Interviewer: The target is a bacterial RNA-binding protein: MQYTKTSENPIVITIKKMPISLGQFLKFADLVQDGVEAKIVILQGEVKVNDSIETRRGRKLYPKDTVVFRDKTMLLVTGTCP

The starting binder is an antibody Fv: VH: QVQLKESGPGLVAPSQSLSITCTVSGFSLTNAIVNWVRQPPGKGLEWLGMILDDGITFYNSALKSRLSISKDNSKSQVFLKMNSLHTDDTARYYCARLTIPGLSYWGQGTTLTVSS VL: DIQMTQSPASLSASVGETVTITCRASGNINNRLAWYQQKQGKSPQLLVYYASSLLDGVPSRFSGSGSGTQYSLKINSLQPEDFGSYYCQHHDPRLRTFGGGTKLEIK

This is the structural model for those sequences.
Amino acid sequence: MQYTKTSENPIVITIKKMPISLGQFLKFADLVQDGVEAKIVILQGEVKVNDSIETRRGRKLYPKDTVVFRDKTMLLVTGTCP
Amino acid sequence: QVQLKESGPGLVAPSQSLSITCTVSGFSLTNAIVNWVRQPPGKGLEWLGMILDDGITFYNSALKSRLSISKDNSKSQVFLKMNSLHTDDTARYYCARLTIPGLSYWGQGTTLTVSS
Amino acid sequence: DIQMTQSPASLSASVGETVTITCRASGNINNRLAWYQQKQGKSPQLLVYYASSLLDGVPSRFSGSGSGTQYSLKINSLQPEDFGSYYCQHHDPRLRTFGGGTKLEIK
Repeated sequence: MQYTKTSENPIVITIKKMPISLGQFLKFADLVQDGVEAKIVILQGEVKVNDSIETRRGRKLYPKDTVVFRDKTMLLVTGTCP
Repeated sequence: QVQLKESGPGLVAPSQSLSITCTVSGFSLTNAIVNWVRQPPGKGLEWLGMILDDGITFYNSALKSRLSISKDNSKSQVFLKMNSLHTDDTARYYCARLTIPGLSYWGQGTTLTVSS
Repeated sequence: DIQMTQSPASLSASVGETVTITCRASGNINNRLAWYQQKQGKSPQLLVYYASSLLDGVPSRFSGSGSGTQYSLKINSLQPEDFGSYYCQHHDPRLRTFGGGTKLEIK
């Protein structure tokens, strides 16, 4: 499967509280419009987590996980407000 | 090996209801999205709708009032039901699996003729 | 709903020629476009998804391109087995909309 090649530098996404489910992450990152769209794109194999295709929308994501969807490579990091 | 096979009544009178069954093998309906597509004789393809892994459905807006898609995961069967049939519903009906952004696995189709 | 207008409706070409089939959407579809080939008497077969991604096993003489509302399927060096009908499809996550089709006659 080939989708648009990602850049060498991932987009860093800061999440206040983890874990976050893959479906929730796609919505949070504004990559999909709602939970149903998230389910469809995940189930049809469009998303990779840590270089492997992930078809479970409930997959928990943790700090340092990478998510690839379409032409975006995203690195999840935890954020702490001062 | 992924396979889909449609079966239906073949011939139905106008105003009656249609029920077509898609029997699948090589994958689980609990992990799959299945679509229905039809093709009238000598004409193009028309998407009818789809059913998701958890049973959520989406339909062609022009046909939505007459269509129902359901499934039985334990029997590996997906059902297409259509009410109030017209002669214009004469077509070959296909089920197909969505495994990438596209319909990569298709059944052979089954012909429905709507005639008095 | 997005409407898909496919052209030409029919096309004749000789073996070895290059042909292009076009598909226009009534609004921006963000490269969510597939191409299918259907040989006479057979089920459709997916060739391209996301406008330009070739499915494994599809000959490299096929290529998809386009963006926004305008998309094309190009067949280089036409072969006898390429005869048949071609359909574009908008593959919005919730809905699928086919174009009207193009019948490619080889001779």

Where do they meet?

Designer: Around the target's helical stretch from V36 to Q44 and nearby loops. The heavy chain (HC) covers target V36, K39, I40 and L43, while the light chain (LC) reaches D34, E37 and E46. Numbering runs sequentially along each chain. All structures and binding effects here are model predictions, with no assay behind them.

Interviewer: How do HC F58H and LC Y50F together change affinity?

Designer: They probably lower it. HC F58 rests against target V36, and LC Y50 hydrogen-bonds to target E46. Histidine is more polar, and phenylalanine lacks the hydroxyl, so either swap could be responsible. No reliable pose emerges to tell us which.

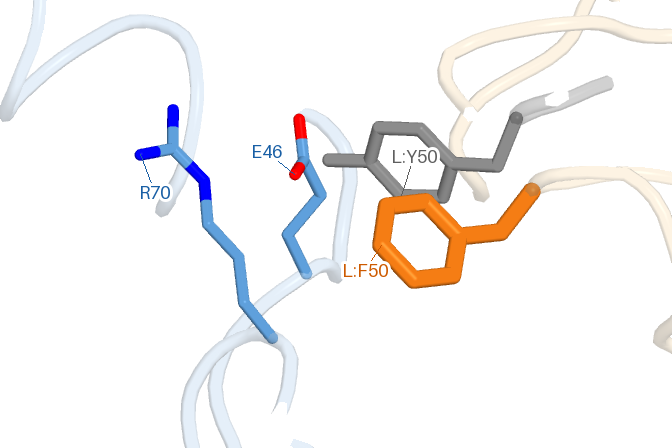
LC Y50F near target E46 and R70, with the old side chain gray, the new one orange and target residues blue. In every panel, a dashed line is a polar contact in that particular model; a bond that most other predictions lack is treated as absent in the text.

Interviewer: Would LC R94L be worth keeping?

Designer: No, predicted binding declines. This CDR-L3 arginine forms a salt bridge with target D34 and leans on V36. The new pose is uncertain, but leucine cannot pair with an acid, which plausibly explains the loss.

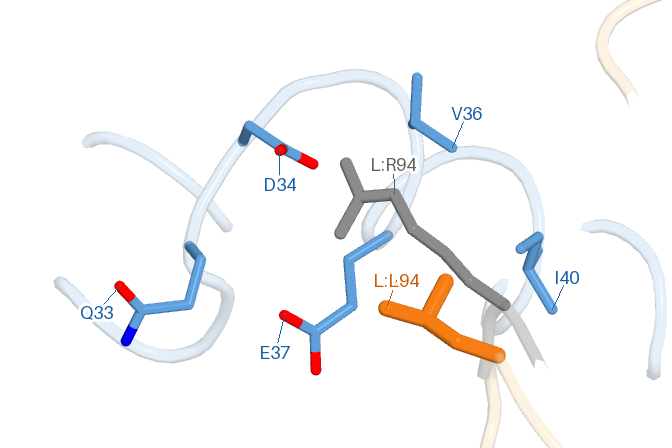
LC R94L near target D34, V36 and E37.

Interviewer: Is HC P101M a downgrade from the incumbent, our best design so far?

Designer: Yes, a predicted downgrade. The CDR-H3 proline lies against target E46, and with methionine the model cannot place the binder confidently. Proline restrains the backbone, so this version of the loop may depend on that stiffness.

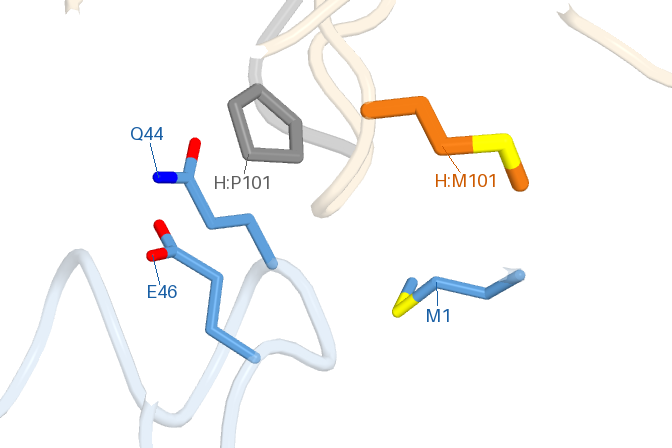
HC P101M, laid onto the earlier pose, near target Q44 and E46.

Interviewer: Does HC T99F with LC R94K damage the interface?

Designer: No, binding likely holds, and the incumbent stays. Lysine preserves the positive charge, the bridge to target D34 and the contact with V36. HC T99 only grazes target Q44, whereas phenylalanine settles against G45. Meanwhile LC P93 loses target I40, so gains and losses may cancel.

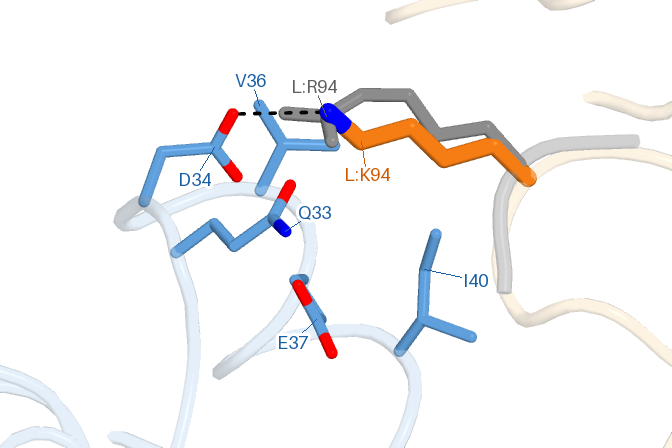
LC R94K near target D34, V36 and E37.

Interviewer: Suppose we introduce HC L52W and LC R32N. What happens?

Designer: Binding would probably weaken sharply, and no dependable pose remains. HC L52 sits on target I40, where tryptophan may be too bulky. LC R32 lies near the like-charged target R70 but also pairs with E37, a salt bridge asparagine cannot make. The two effects cannot be separated.

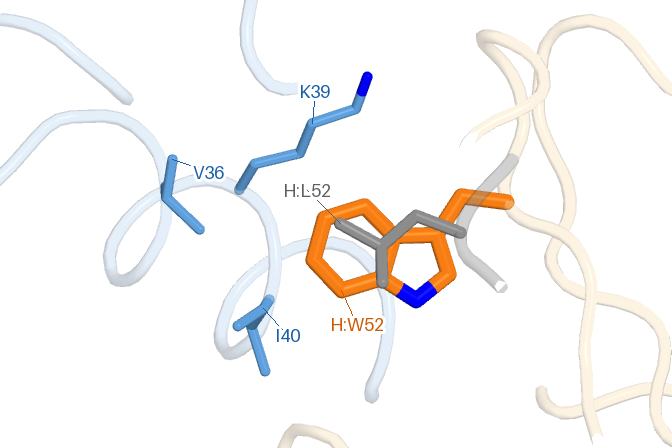
HC L52W near target V36, K39 and I40.

Interviewer: What do HC T99L and HC P101I do to affinity?

Designer: They probably leave it about unchanged, so neither is kept. Leucine brushes target L43, Q44, G45 and T55. Isoleucine retains the E46 contact and, having the amide hydrogen proline lacks, makes a backbone hydrogen bond with target Q44. LC R96 also bonds to Q44. In exchange, LC Y50 lets go of target E46, and LC R94 of V36.

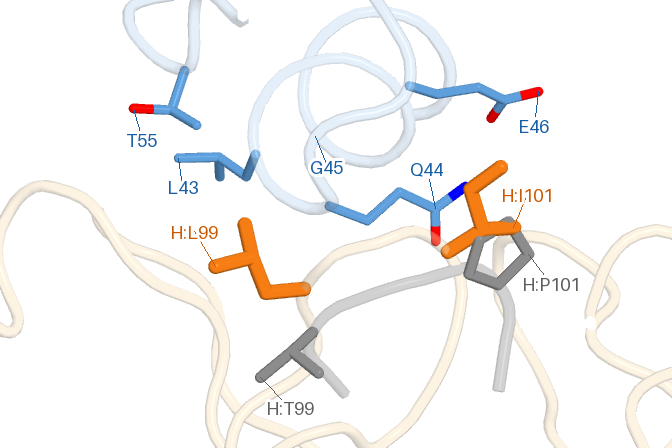
HC P101I and T99L near target Q44, G45, E46 and T55.

Interviewer: Is LC P93F worth adopting?

Designer: No, binding is expected to decline. This CDR-L3 proline nestles against target E37 and I40. A larger ring could crowd the helix or alter the loop, though without a trustworthy pose that is conjecture.

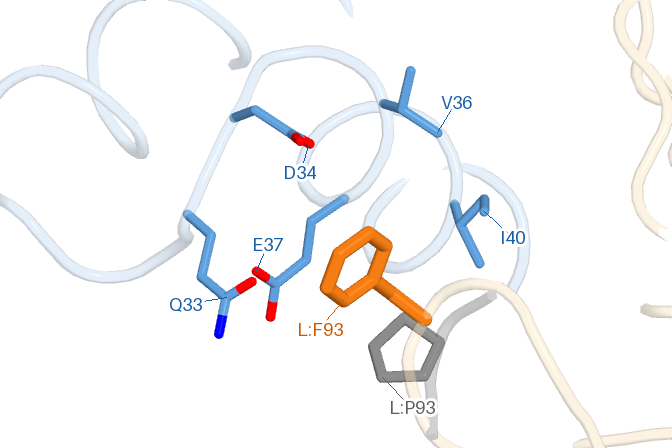
LC P93F near target V36, E37 and I40.

Interviewer: Should HC P101M with LC R94K count as a downgrade?

Designer: Yes, by prediction. The pose is too uncertain to show whether their contacts with target E46, D34 and V36 survive. The lysine is tolerated alongside HC T99F, while the methionine hurts alone, so I suspect the methionine.

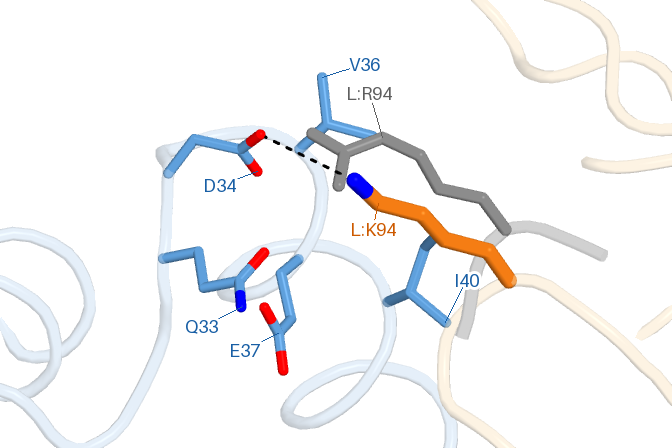
LC R94K near target D34, V36 and I40.

Interviewer: Do HC I33R and LC R94V harm the interface?

Designer: Yes, binding likely suffers badly. HC I33, in CDR-H1, covers target I40 and L43, so arginine brings a charge to a greasy patch near K39. Valine also gives up the bridge to target D34. Both look unfavorable, but no convincing pose helps divide the blame.

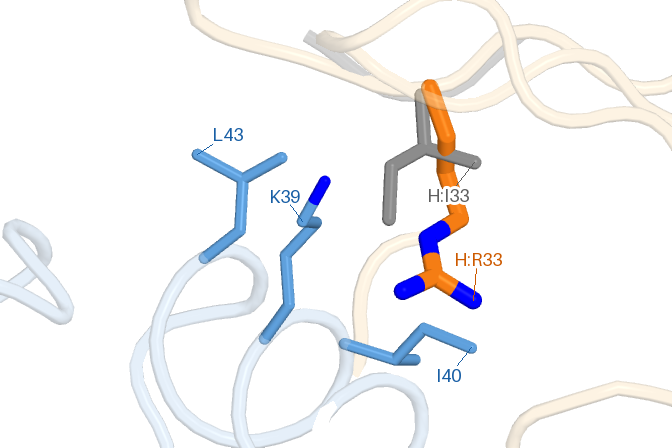
HC I33R, laid onto the earlier pose, near target K39, I40 and L43.

Interviewer: And if we make HC D53T and LC R94F?

Designer: Binding would probably weaken, and the placement becomes unclear. HC D53 touches target L43, and threonine removes its charge. Phenylalanine cannot pair with target D34. That fits the earlier loss of this bridge, although the threonine may contribute.

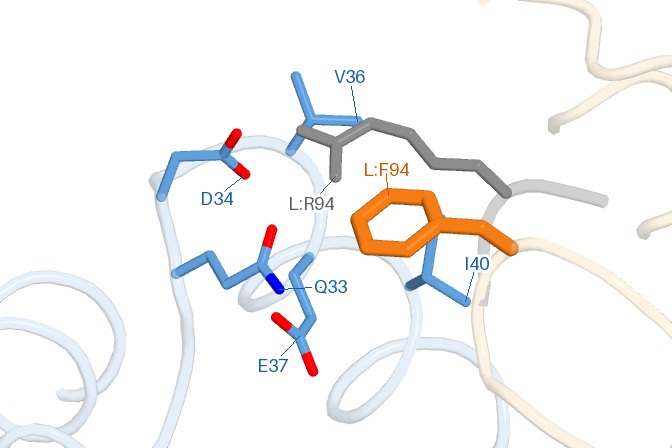
LC R94F near target D34, V36 and E37.

Interviewer: How does affinity respond to HC P101V with LC Y49D?

Designer: It probably falls, with no firm pose to inspect. Valine replaces the proline against target E46. LC Y49 is a framework residue without a stable target contact, but aspartate there could unsettle neighboring loops. Neither swap is tested alone.

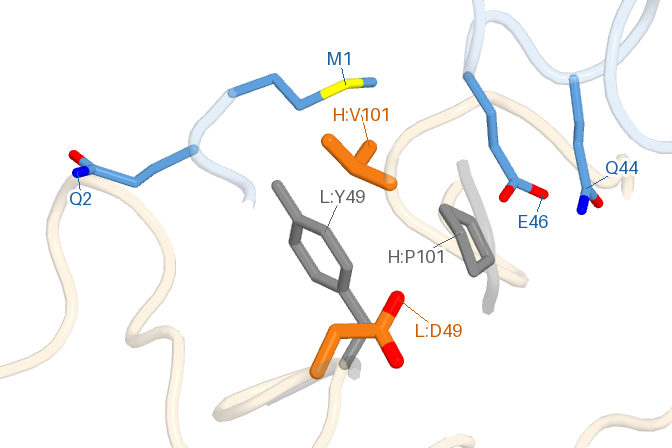
HC P101V and LC Y49D, laid onto the earlier pose, near target Q44 and E46.

Interviewer: Would HC G55D be worth keeping?

Designer: Yes, predicted binding improves, and this design becomes the incumbent. Neither glycine nor aspartate at this CDR-H2 position touches the target consistently, though HC N31 gains a hydrogen bond to target T55. The effect appears indirect, and the contacts do not fully explain it.

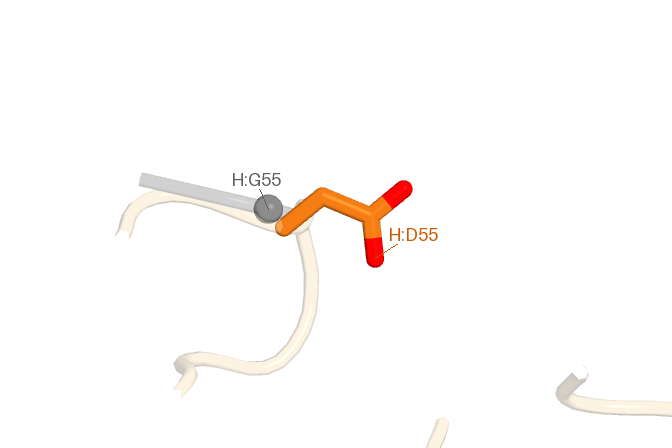
HC G55D, with no target residue close enough to draw.

Interviewer: Is LC R94Y a step down from that incumbent?

Designer: Yes, the model predicts so. Tyrosine hydrogen-bonds to target D34 and spreads across V36, E37 and I40, but the salt bridge is gone. Beside these acidic residues, positive charge seems more valuable than broader contact.

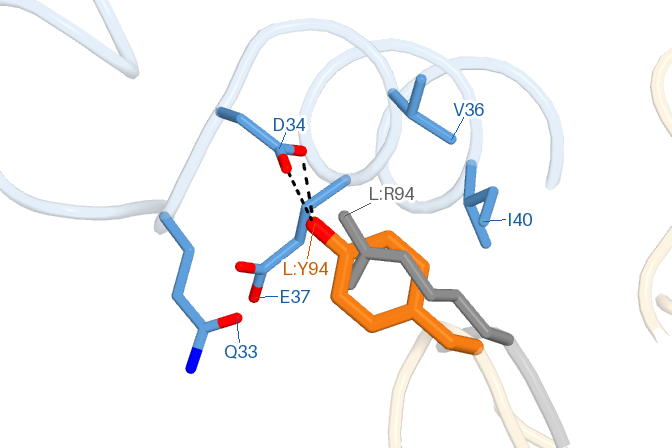
LC R94Y near target D34, V36, E37 and I40.

Interviewer: Does HC T99F with HC G102M damage the interface?

Designer: No, it likely benefits binding, and both swaps carry forward. The pose shifts. Where threonine skims target Q44, the broad phenylalanine ring lies against Q44, G45, I53 and T55. HC I100 takes over target E46 from HC P101, and HC L98 leaves Q44. Position 102 makes no lasting contact before or after, yet replacing glycine may reshape the loop. The credit belongs to the pair.

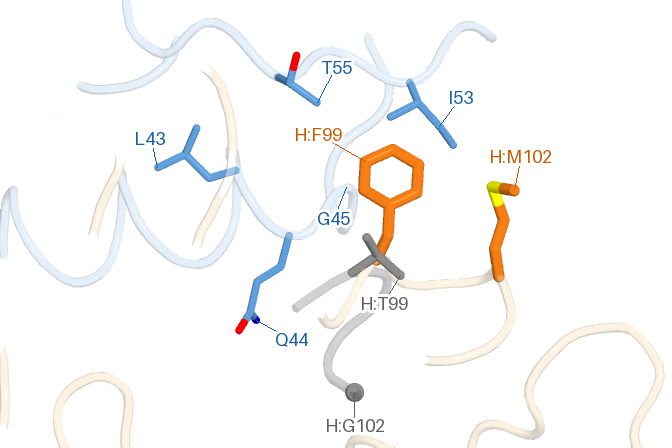
HC T99F and G102M near target Q44, G45, I53 and T55.

Interviewer: Suppose HC P101M and HC L103P go in. What happens?

Designer: Binding would likely improve greatly, making this the incumbent. HC P101 now only skirts target G45 and I53. Methionine makes a backbone hydrogen bond with G45, and its long, flexible side chain reaches E46, K48 and I53. Position 103 stays off the target, but proline there might brace the loop.

Elsewhere, HC M50 gains target I40, HC I100 gains Q44, and LC R32 meets R70. The HC N31 bond to target T55, an HC D53 bridge to K39 and the HC F99 contact with G45 disappear. Since P101M alone hurts the starting design, its value seems to depend on the surrounding loop.

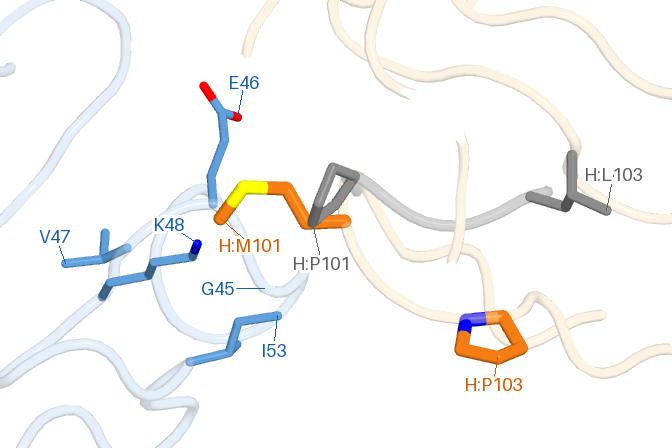
HC P101M and L103P near target G45, E46, K48 and I53.

Interviewer: How do HC L52E and HC M101V change affinity?

Designer: They probably lower it steeply, leaving no credible pose. HC L52 lies against target K39 and I40. Glutamate might pair with the lysine, but suits the isoleucine poorly. Valine is probably too short to match methionine's reach across target E46, K48 and I53. Either could drive the drop.

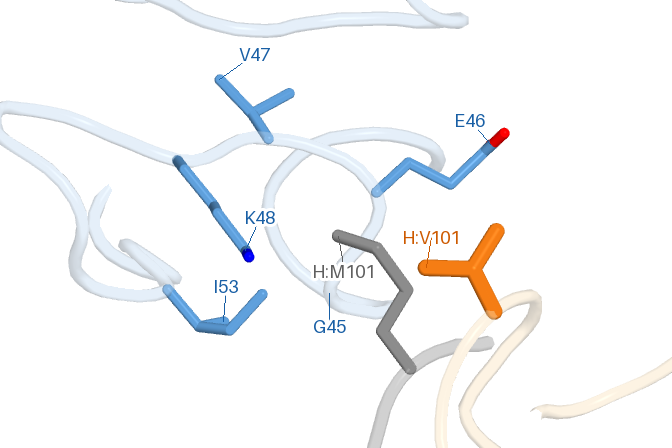
HC M101V near target G45, E46, K48 and I53.

Interviewer: Would LC Y50R be worth adopting?

Designer: Not especially; predicted binding barely changes, so tyrosine stays. This CDR-L2 position trades its hydrogen bond and packing with target E46 for contact with R70, including a hydrogen bond to its backbone. One attachment apparently substitutes for the other.

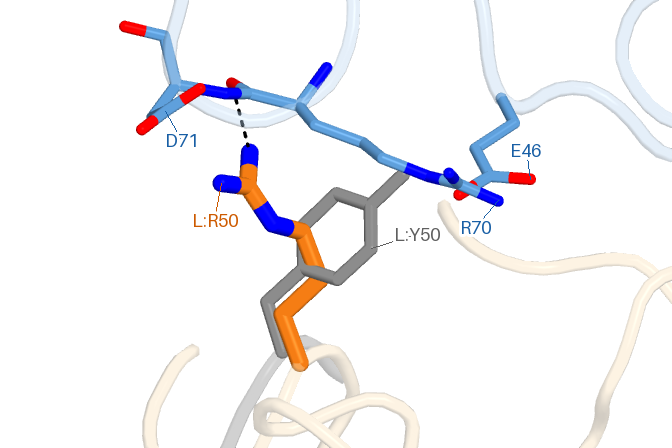
LC Y50R near target E46, R70 and D71.

Interviewer: Which design comes out best overall?

Designer: The one carrying HC G55D, T99F, P101M, G102M and L103P, with the LC unchanged: VH: QVQLKESGPGLVAPSQSLSITCTVSGFSLTNAIVNWVRQPPGKGLEWLGMILDDDITFYNSALKSRLSISKDNSKSQVFLKMNSLHTDDTARYYCARLFIMMPSYWGQGTTLTVSS VL: DIQMTQSPASLSASVGETVTITCRASGNINNRLAWYQQKQGKSPQLLVYYASSLLDGVPSRFSGSGSGTQYSLKINSLQPEDFGSYYCQHHDPRLRTFGGGTKLEIK

Its predicted binding is far better than at the start, and its interface is modelled confidently.

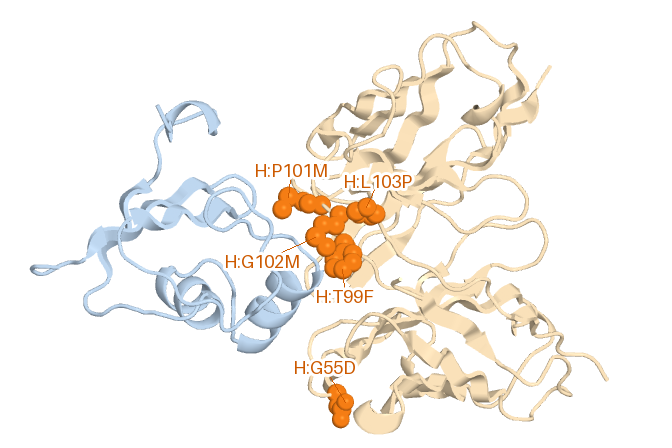
The whole final complex, with the target pale blue, the binder pale orange and side chains that differ from the start as orange spheres.

Interviewer: So what does this target want from a binder?

Designer: The predictions favor hydrophobic cover over target V36, I40 and L43, supplied by HC I33, M50, L52 and F58. Charges border that patch: HC D54 pairs with target K39, HC D53 with R57, and LC R94 with D34 and E37.

They also favor a hydrophobic CDR-H3, from HC F99 to M102, lying across target Q44, E46, K48 and I53, with backbone hydrogen bonds to Q44 and G45. Polar side chains add further bonds, LC R96 to target Q44 and LC Y50 to E46.

They argue against an uncharged residue at LC 94 or a large ring at LC 93. Charge at HC 33 or 52, and extra bulk at HC 52, also look risky, though those swaps appear only in pairs. Judge CDR-H3 swaps together, because a residue disfavored in one version of the loop can suit another.